# Fitting a minibinder to a MerR-type protein, one side chain at a time

The target was an HTH merR-type domain-containing protein from Bacilli, part of a family of helix-turn-helix transcription regulators. The binding site was mostly helical, running from an aromatic patch near the N-terminus, across a short loop, to a helix rich in glutamate and glutamine near the C-terminus.

Target sequence: MTYKIHEFSKITGLTPYTLRFYEKEGLLTVKRDQNNIRMYDDRNKEWIDFFLHLKKTGMTIEDLKQYLNWWHEGDSTNRDRLELLKKQKQSALNELEQLQQAINVLDHKIAVYKKRVQES

The binder was a 94-residue miniprotein that met this surface with two helices and the loop between them.

Starting binder sequence: MSDDEIEALKRRKEELLLKLLLLRQERQALYRTADRIIERVNRAFPGGDDTESEENKIAFARISAAYKRADEIHAEMDEVYVLYDAVRAALAAQ

Structure prediction before any mutation:
């Protein structure tokens, strides 16, 4: 099933500007008909839903472009995609740990100031 | 390891953690800037058809530059994290 840009905009919740920007940036690959009119399809929808989740994990724009290229190549790239996802998962876990450590530092400082307030 | 060496590693760990958090904050600020530019263009051109205007070409360039800078910051965060993790591992071995 194919969609023109305004119908696809409604399906994805992305504006036509955002869809064109992602295409120009290499973050979305869109086929065109004989008249050079964009034809979005259900594979494009699948990719966008997945891409938006990956972007939330902090995956770099360059890695997202590489993943898209591999995704279009099909099953021959399943191992490459798996390895990138594993790497990204570890990166996200590392950032989560950094935030937890910042909270621990705050807890220590809060305890210090609670004592100062009590002694004043 | 001596008490002085342990204390130096603790200070180094806190330094590296602060650097990582500041880099992350800068990366997130770049994403927010890109989002604000997209929202401004959407409001000015609700049909999204004027991609050839000078204003839209400038907006695309600014968004792309923000993404590129965010990726550069991510690479710097990776380098700093290697040092941070090594210091954490050295302290945990005590």
């Amino acid at each position: 099933m194919t969609y023109k840009i305004h119908e696809f905009s409604k399906i994805t919740g992305l504006t036509p500007y955002t869809l064109r920007f992602y295409e120009k940036e290499g973050l979305l690959t869109v086929k065109r008909d004989q008249n050079n009119i964009r034809m979005y399809d259900d594979r494009n929808k699948e990719w966008i839903d997945f891409f938006l989740h990956l972007k939330k994990t902090g995956m770099t724009i360059e890695d997202l472009k590489q993943y898209l290229n591999w995704w279009h190549e099909g099953d021959s790239t399943n191992r490459d995609r798996l390895e990138l996802l594993k790497k990204q998962k570890q990166s996200a876990l590392n950032e989560l740990e950094q935030l937890q450590q910042a909270i621990n530092v705050l807890d220590h400082k809060i305890a210090v100031y609670k004592k100062r307030v009590q002694e004043s | 390891m001596s008490d002085d060496e342990i204390e130096a590693l603790k200070r180094r760990k806190e330094e590296l953690l602060l650097k990582l958090l500041l880099l992350r904050q800068e990366r997130q600020a770049l994403y927010r800037t890109a989002d604000r530019i997209i929202e401004r263009v959407n409001r000015a051109f609700p049909g999204g058809d004027d991609t050839e205007s000078e204003e839209n070409k400038i907006a695309f360039a600014r968004i792309s530059a923000a993404y590129k800078r965010a990726d550069e910051i991510h690479a710097e965060m990776d380098e700093v994290y290697v040092l941070y993790d090594a210091v954490r591992a050295a302290l945990a071995a005590q």

Nothing here was measured in an experiment: all structures and binding effects are computational predictions. Each mutant carried one mutation in the binder and was compared with the parent, meaning the best design up to that point. Only a predicted improvement replaced the parent.

## The target's C-terminal helix and aromatic patch

The first mutation was Leu21 to Tyr, in the binder's first helix, where leucine rested against the target's Gln98, Leu99 and Ala102. It was predicted to weaken binding. The mutant could not be placed on the target with confidence, so its contacts are unknown, though the larger ring may not have fitted the leucine's space.

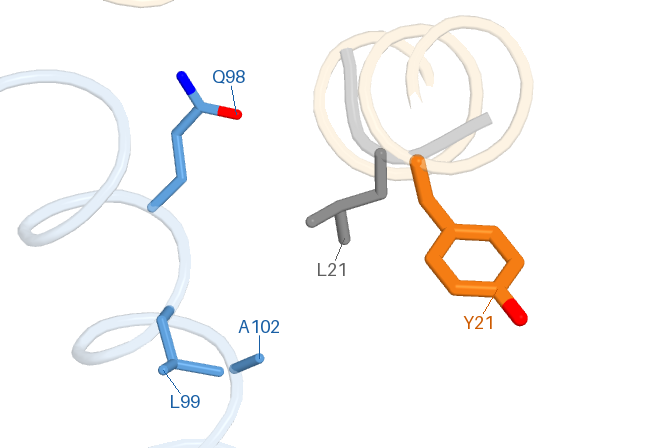
Leu21 to Tyr, with the old side chain in gray, the new one in orange, and target residues Gln98, Leu99 and Ala102 in blue. In every panel, a dashed line is a polar contact in that particular model; the text goes by what most predictions agree on, which may be fewer bonds.

Ser64 to Ile changed a second-helix residue that hydrogen bonded to the target's Glu25. In this binder, it was a neutral change for predicted binding. Isoleucine lay against Glu25, while the binder's Thr51 and Met77 picked up contacts with the target's Arg20 and Glu95, respectively. The added packing may have offset the lost bond.

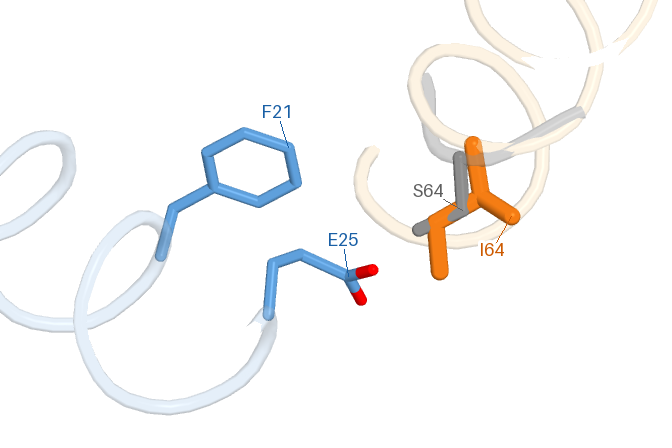
Ser64 to Ile beside the target's Phe21 and Glu25.

Asp49 to Glu lengthened a binder loop residue that formed a salt bridge with the target's Arg20. With this mutation, the binder was expected to bind equally well. Glutamate found no lasting partner, which suggests the original bridge contributed little.

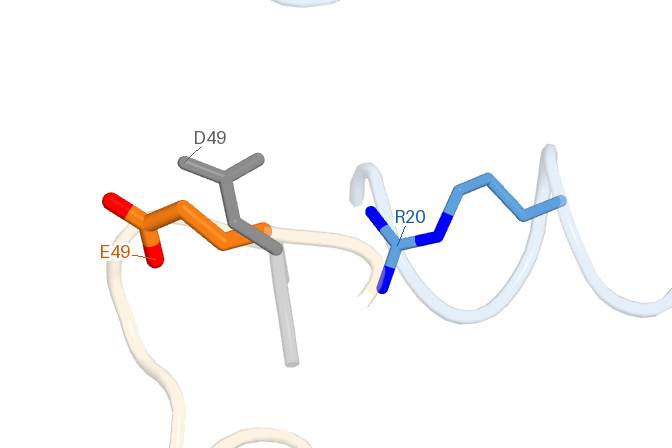
Asp49 to Glu with the target's Arg20.

Tyr67 to Glu put an acid in the second helix, where a ring had leaned on the target's Phe21 and Ile61. Computed binding was essentially unchanged. Glutamate kept both contacts but sat near the like charge of the target's Glu25. Shifts elsewhere, including a hydrogen bond from the binder's His74 to the backbone of the target's Gly58, may have compensated.

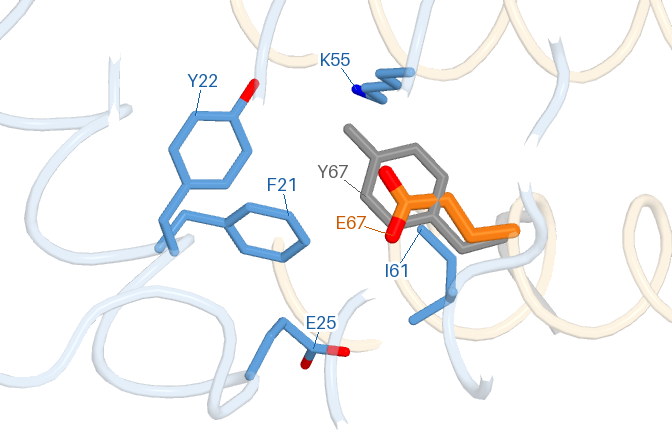
Tyr67 to Glu among the target's Phe21, Tyr22, Glu25, Lys55 and Ile61.

Val41 to Met altered a first-helix residue that touched the target's Tyr17. It was a large improvement for predicted binding, and this mutant became the parent. Methionine still met Tyr17, and the binder's Asn56 gained a hydrogen bond to that tyrosine, as did its His74 to the target's Gly58 backbone. The binder's Asn42 lost its bond to the target's Thr15, and the binder's Phe60 came off Tyr17. A longer, flexible side chain probably fitted the ring better than stubby valine.

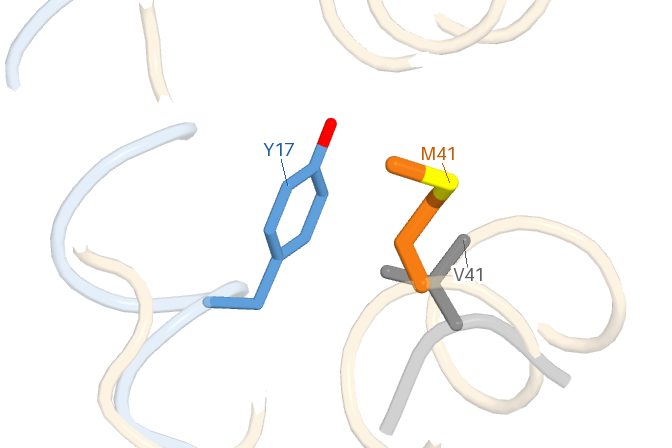
Val41 to Met next to the target's Tyr17.

## The central loop and the edges of the site

Asp71 to Arg reversed a charge in the second helix. The aspartate had nestled against the target's Thr60 and Ile61 and hydrogen bonded to the backbone of Ile61 and Glu62, despite the latter's negative charge. The mutant was predicted to bind far worse, and no reliable bound arrangement emerged. Backbone amides favor a compact hydrogen bond acceptor, a role that arginine likely could not fill.

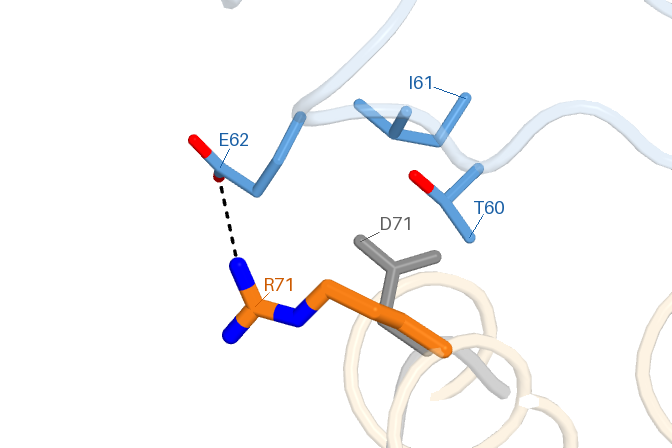
Asp71 to Arg with the target's Thr60, Ile61 and Glu62.

Gly47 to Asp added a side chain in the binder's loop, where glycine only grazed the target's His6 and Arg20. It left modelled binding about where it was. Aspartate settled against His6, a contact perhaps too peripheral to matter.

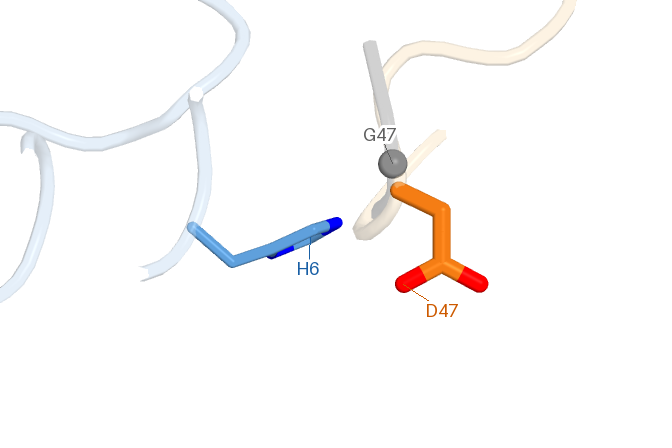
Gly47 to Asp near the target's His6.

Tyr84 to Phe removed a hydroxyl from a second-helix residue that just brushed the target's Gln101. The change was computed to be neutral. Phenylalanine made fuller contact with Gln101, but the binder's Leu21 slipped off the target's Gln98, possibly an even trade.

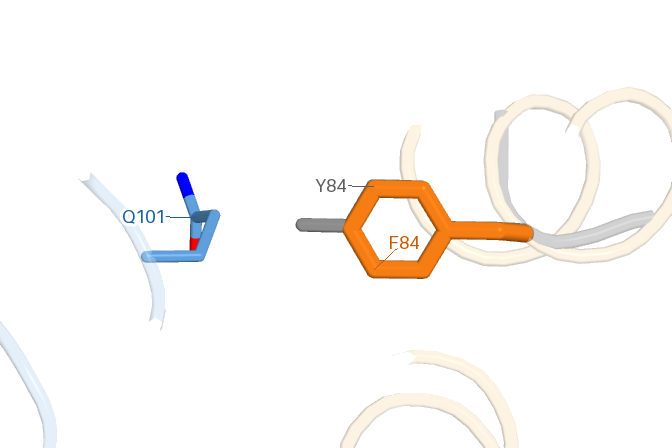
Tyr84 to Phe beside the target's Gln101.

## Around the target's Tyr17 and Phe21

Phe60 to Met replaced a second-helix ring that lay on the target's Phe21 and Lys24. The resulting binder was expected to bind about as well as the parent. Methionine retained both contacts and reached the target's Tyr17, so a flexible nonpolar chain seemed an adequate substitute.

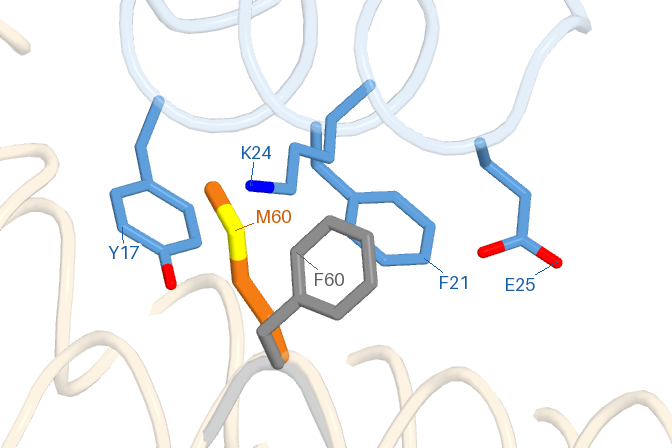
Phe60 to Met among the target's Tyr17, Phe21, Lys24 and Glu25.

Phe60 to Asp exchanged the same ring, with its contacts to the target's Phe21 and Lys24, for a small acid. Predicted binding was again unchanged. Aspartate touched Phe21, formed a salt bridge with Lys24 and hydrogen bonded to the target's Tyr17, while the binder's Asn56 and His74 lost hydrogen bonds. Gains and losses plausibly cancelled, and the parent kept its phenylalanine.

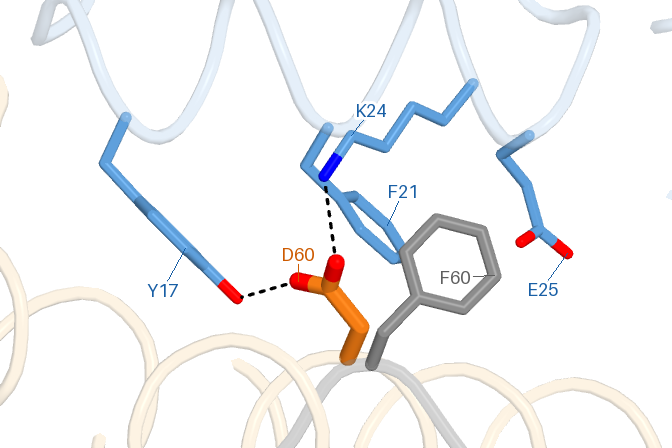
Phe60 to Asp with the target's Tyr17, Phe21, Lys24 and Glu25.

Ile38 to Leu moved the branch point of a first-helix side chain that contacted the target's Tyr17. This was an improvement for modelled binding and was carried forward with Met41. Leucine reached the target's Thr18 and Phe21 as well as Tyr17, and the binder's Phe60 returned to that tyrosine. Since the two side chains are the same size, shape probably made the difference.

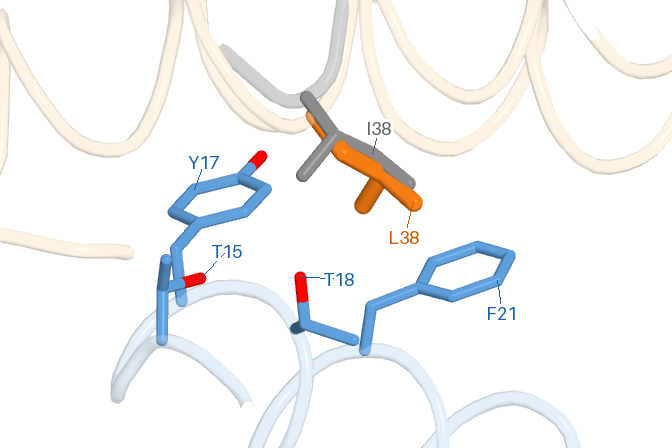
Ile38 to Leu beside the target's Thr15, Tyr17, Thr18 and Phe21.

Asn42 to Val, a turn further along the helix, replaced an amide that sat against the target's Thr15 and Tyr17. With valine there, the binder was predicted to bind worse. Both contacts survived, so they do not explain the loss. This spot may prefer a polar side chain, or one that does not branch close to the backbone.

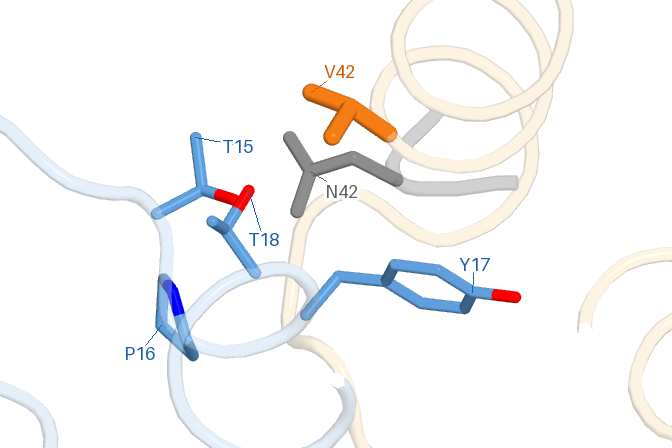
Asn42 to Val with the target's Thr15, Pro16, Tyr17 and Thr18.

Ala59 to Val enlarged a second-helix residue that scarcely reached the target's Tyr17. It made no real difference to computed binding. Valine remained at the fringe of the ring, apparently adding little, although the binder's Tyr31 gained a contact with the target's Ile61.

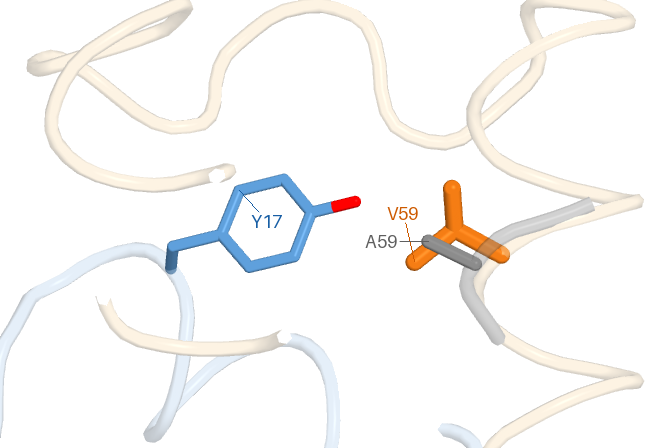
Ala59 to Val near the target's Tyr17.

Asn56 to Thr changed a second-helix residue that both touched and hydrogen bonded to the target's Tyr17. The swap was neutral for predicted binding. Threonine preserved both interactions, its hydroxyl presumably standing in for the amide.

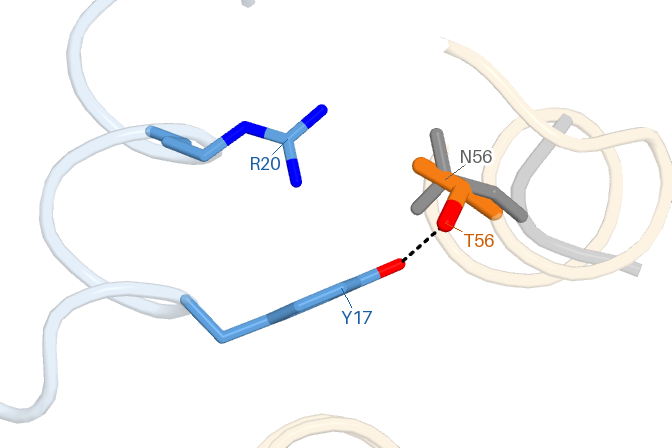
Asn56 to Thr beside the target's Tyr17 and Arg20.

Asn42 to Glu revisited the first-helix contact with the target's Thr15 and Tyr17. This mutant was expected to bind as well as the parent. Glutamate held both contacts and added a hydrogen bond to the Tyr17 backbone. Set beside the valine result, this fitted a preference for polar side chains without an early branch, though the extra bond brought no clear gain.

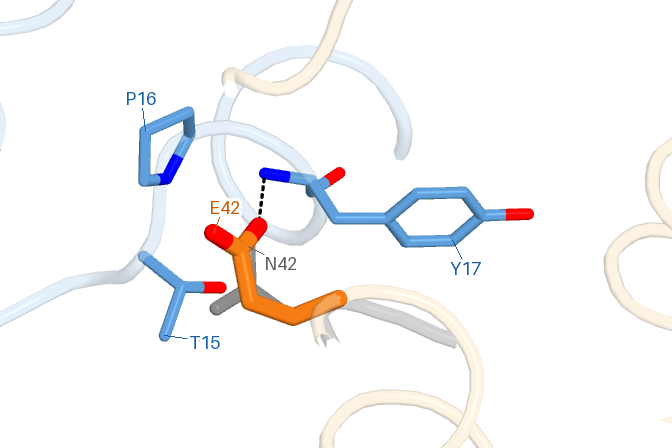
Asn42 to Glu with the target's Thr15, Pro16 and Tyr17.

Phe45 to Glu removed a ring in the binder's loop that rested on the target's Tyr17. Modelled binding stayed about the same. Glutamate hardly met the tyrosine, suggesting that this aromatic contact was dispensable.

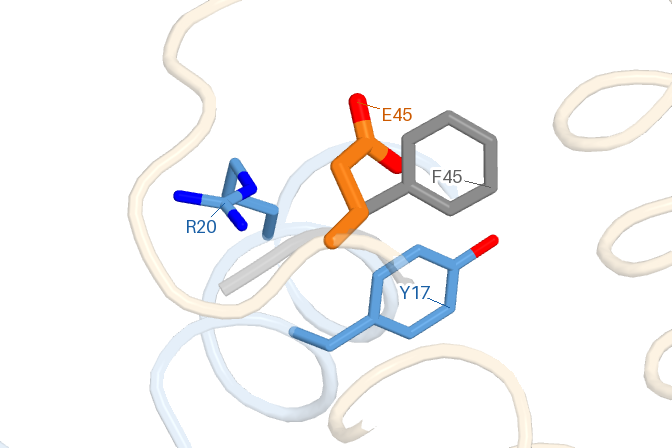
Phe45 to Glu near the target's Tyr17 and Arg20.

## Along the target's Glu95 and Gln98

Arg24 to Asn shortened a first-helix residue that formed a salt bridge with the target's Glu95. In this parent, the change was neutral for computed binding. Asparagine only skimmed Glu95, while the binder's Arg27 gained a hydrogen bond to the target's Gly58 backbone, which may have made up for the bridge.

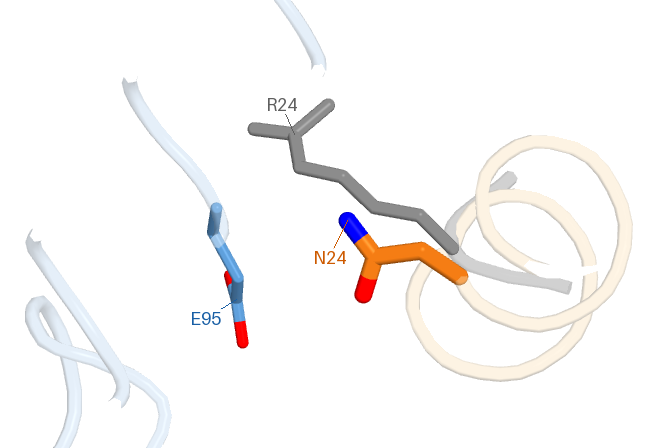
Arg24 to Asn beside the target's Glu95.

Leu20 to Tyr placed a ring in the first helix, where leucine had touched the target's Gln98. With this mutation, the binder was predicted to bind better, and it became the parent. Tyrosine spanned the target's Glu95 and Gln98, and the binder's Arg24 now lay along the target's Glu95 and Leu99. The binder's Arg27 traded its Glu95 salt bridge for a hydrogen bond to the target's Gly58 backbone. Broader coverage of this largely polar helix was the likely benefit.

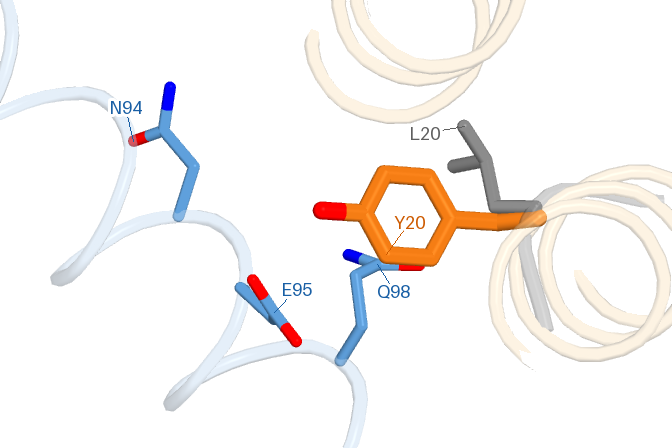
Leu20 to Tyr with the target's Asn94, Glu95 and Gln98.

## The whole interface

The best design combined Val41 to Met, Ile38 to Leu and Leu20 to Tyr. Its predicted binding was far better than that of the starting binder, and its interface was modelled with confidence.

Final binder sequence: MSDDEIEALKRRKEELLLKYLLLRQERQALYRTADRILERMNRAFPGGDDTESEENKIAFARISAAYKRADEIHAEMDEVYVLYDAVRAALAAQ

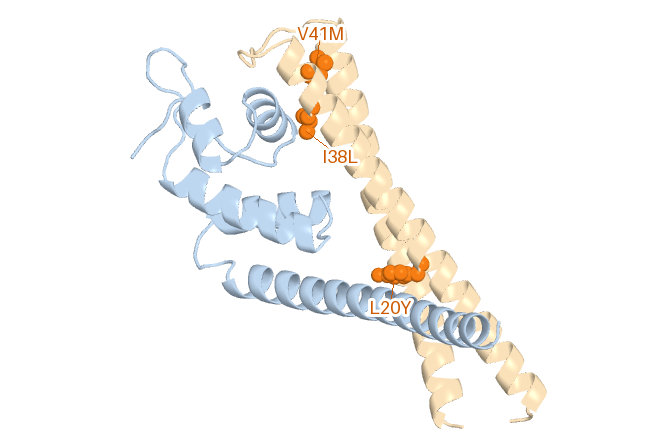
The final complex, with the target in pale blue, the binder in pale orange, and the side chains that differ from the start as orange spheres.

At the target's Tyr17 and Phe21, the predictions favored well-shaped nonpolar side chains: methionine at binder position 41 and leucine at 38, each ahead of a residue that branched next to the backbone. Against the target's Glu95 and Gln98, they favored tyrosine at binder position 20. They also favored keeping the binder's Leu21, its Asp71 as an acceptor for the target's backbone at Ile61 and Glu62, and a polar residue such as asparagine or glutamate at binder position 42.

Other contacts were more forgiving. The binder's rings at 45, 60 and 67 and its salt bridges from 24 and 49 could each be replaced singly at little predicted cost. The binder residues to avoid, by these predictions, were tyrosine at 21, valine at 42 and, above all, arginine at 71.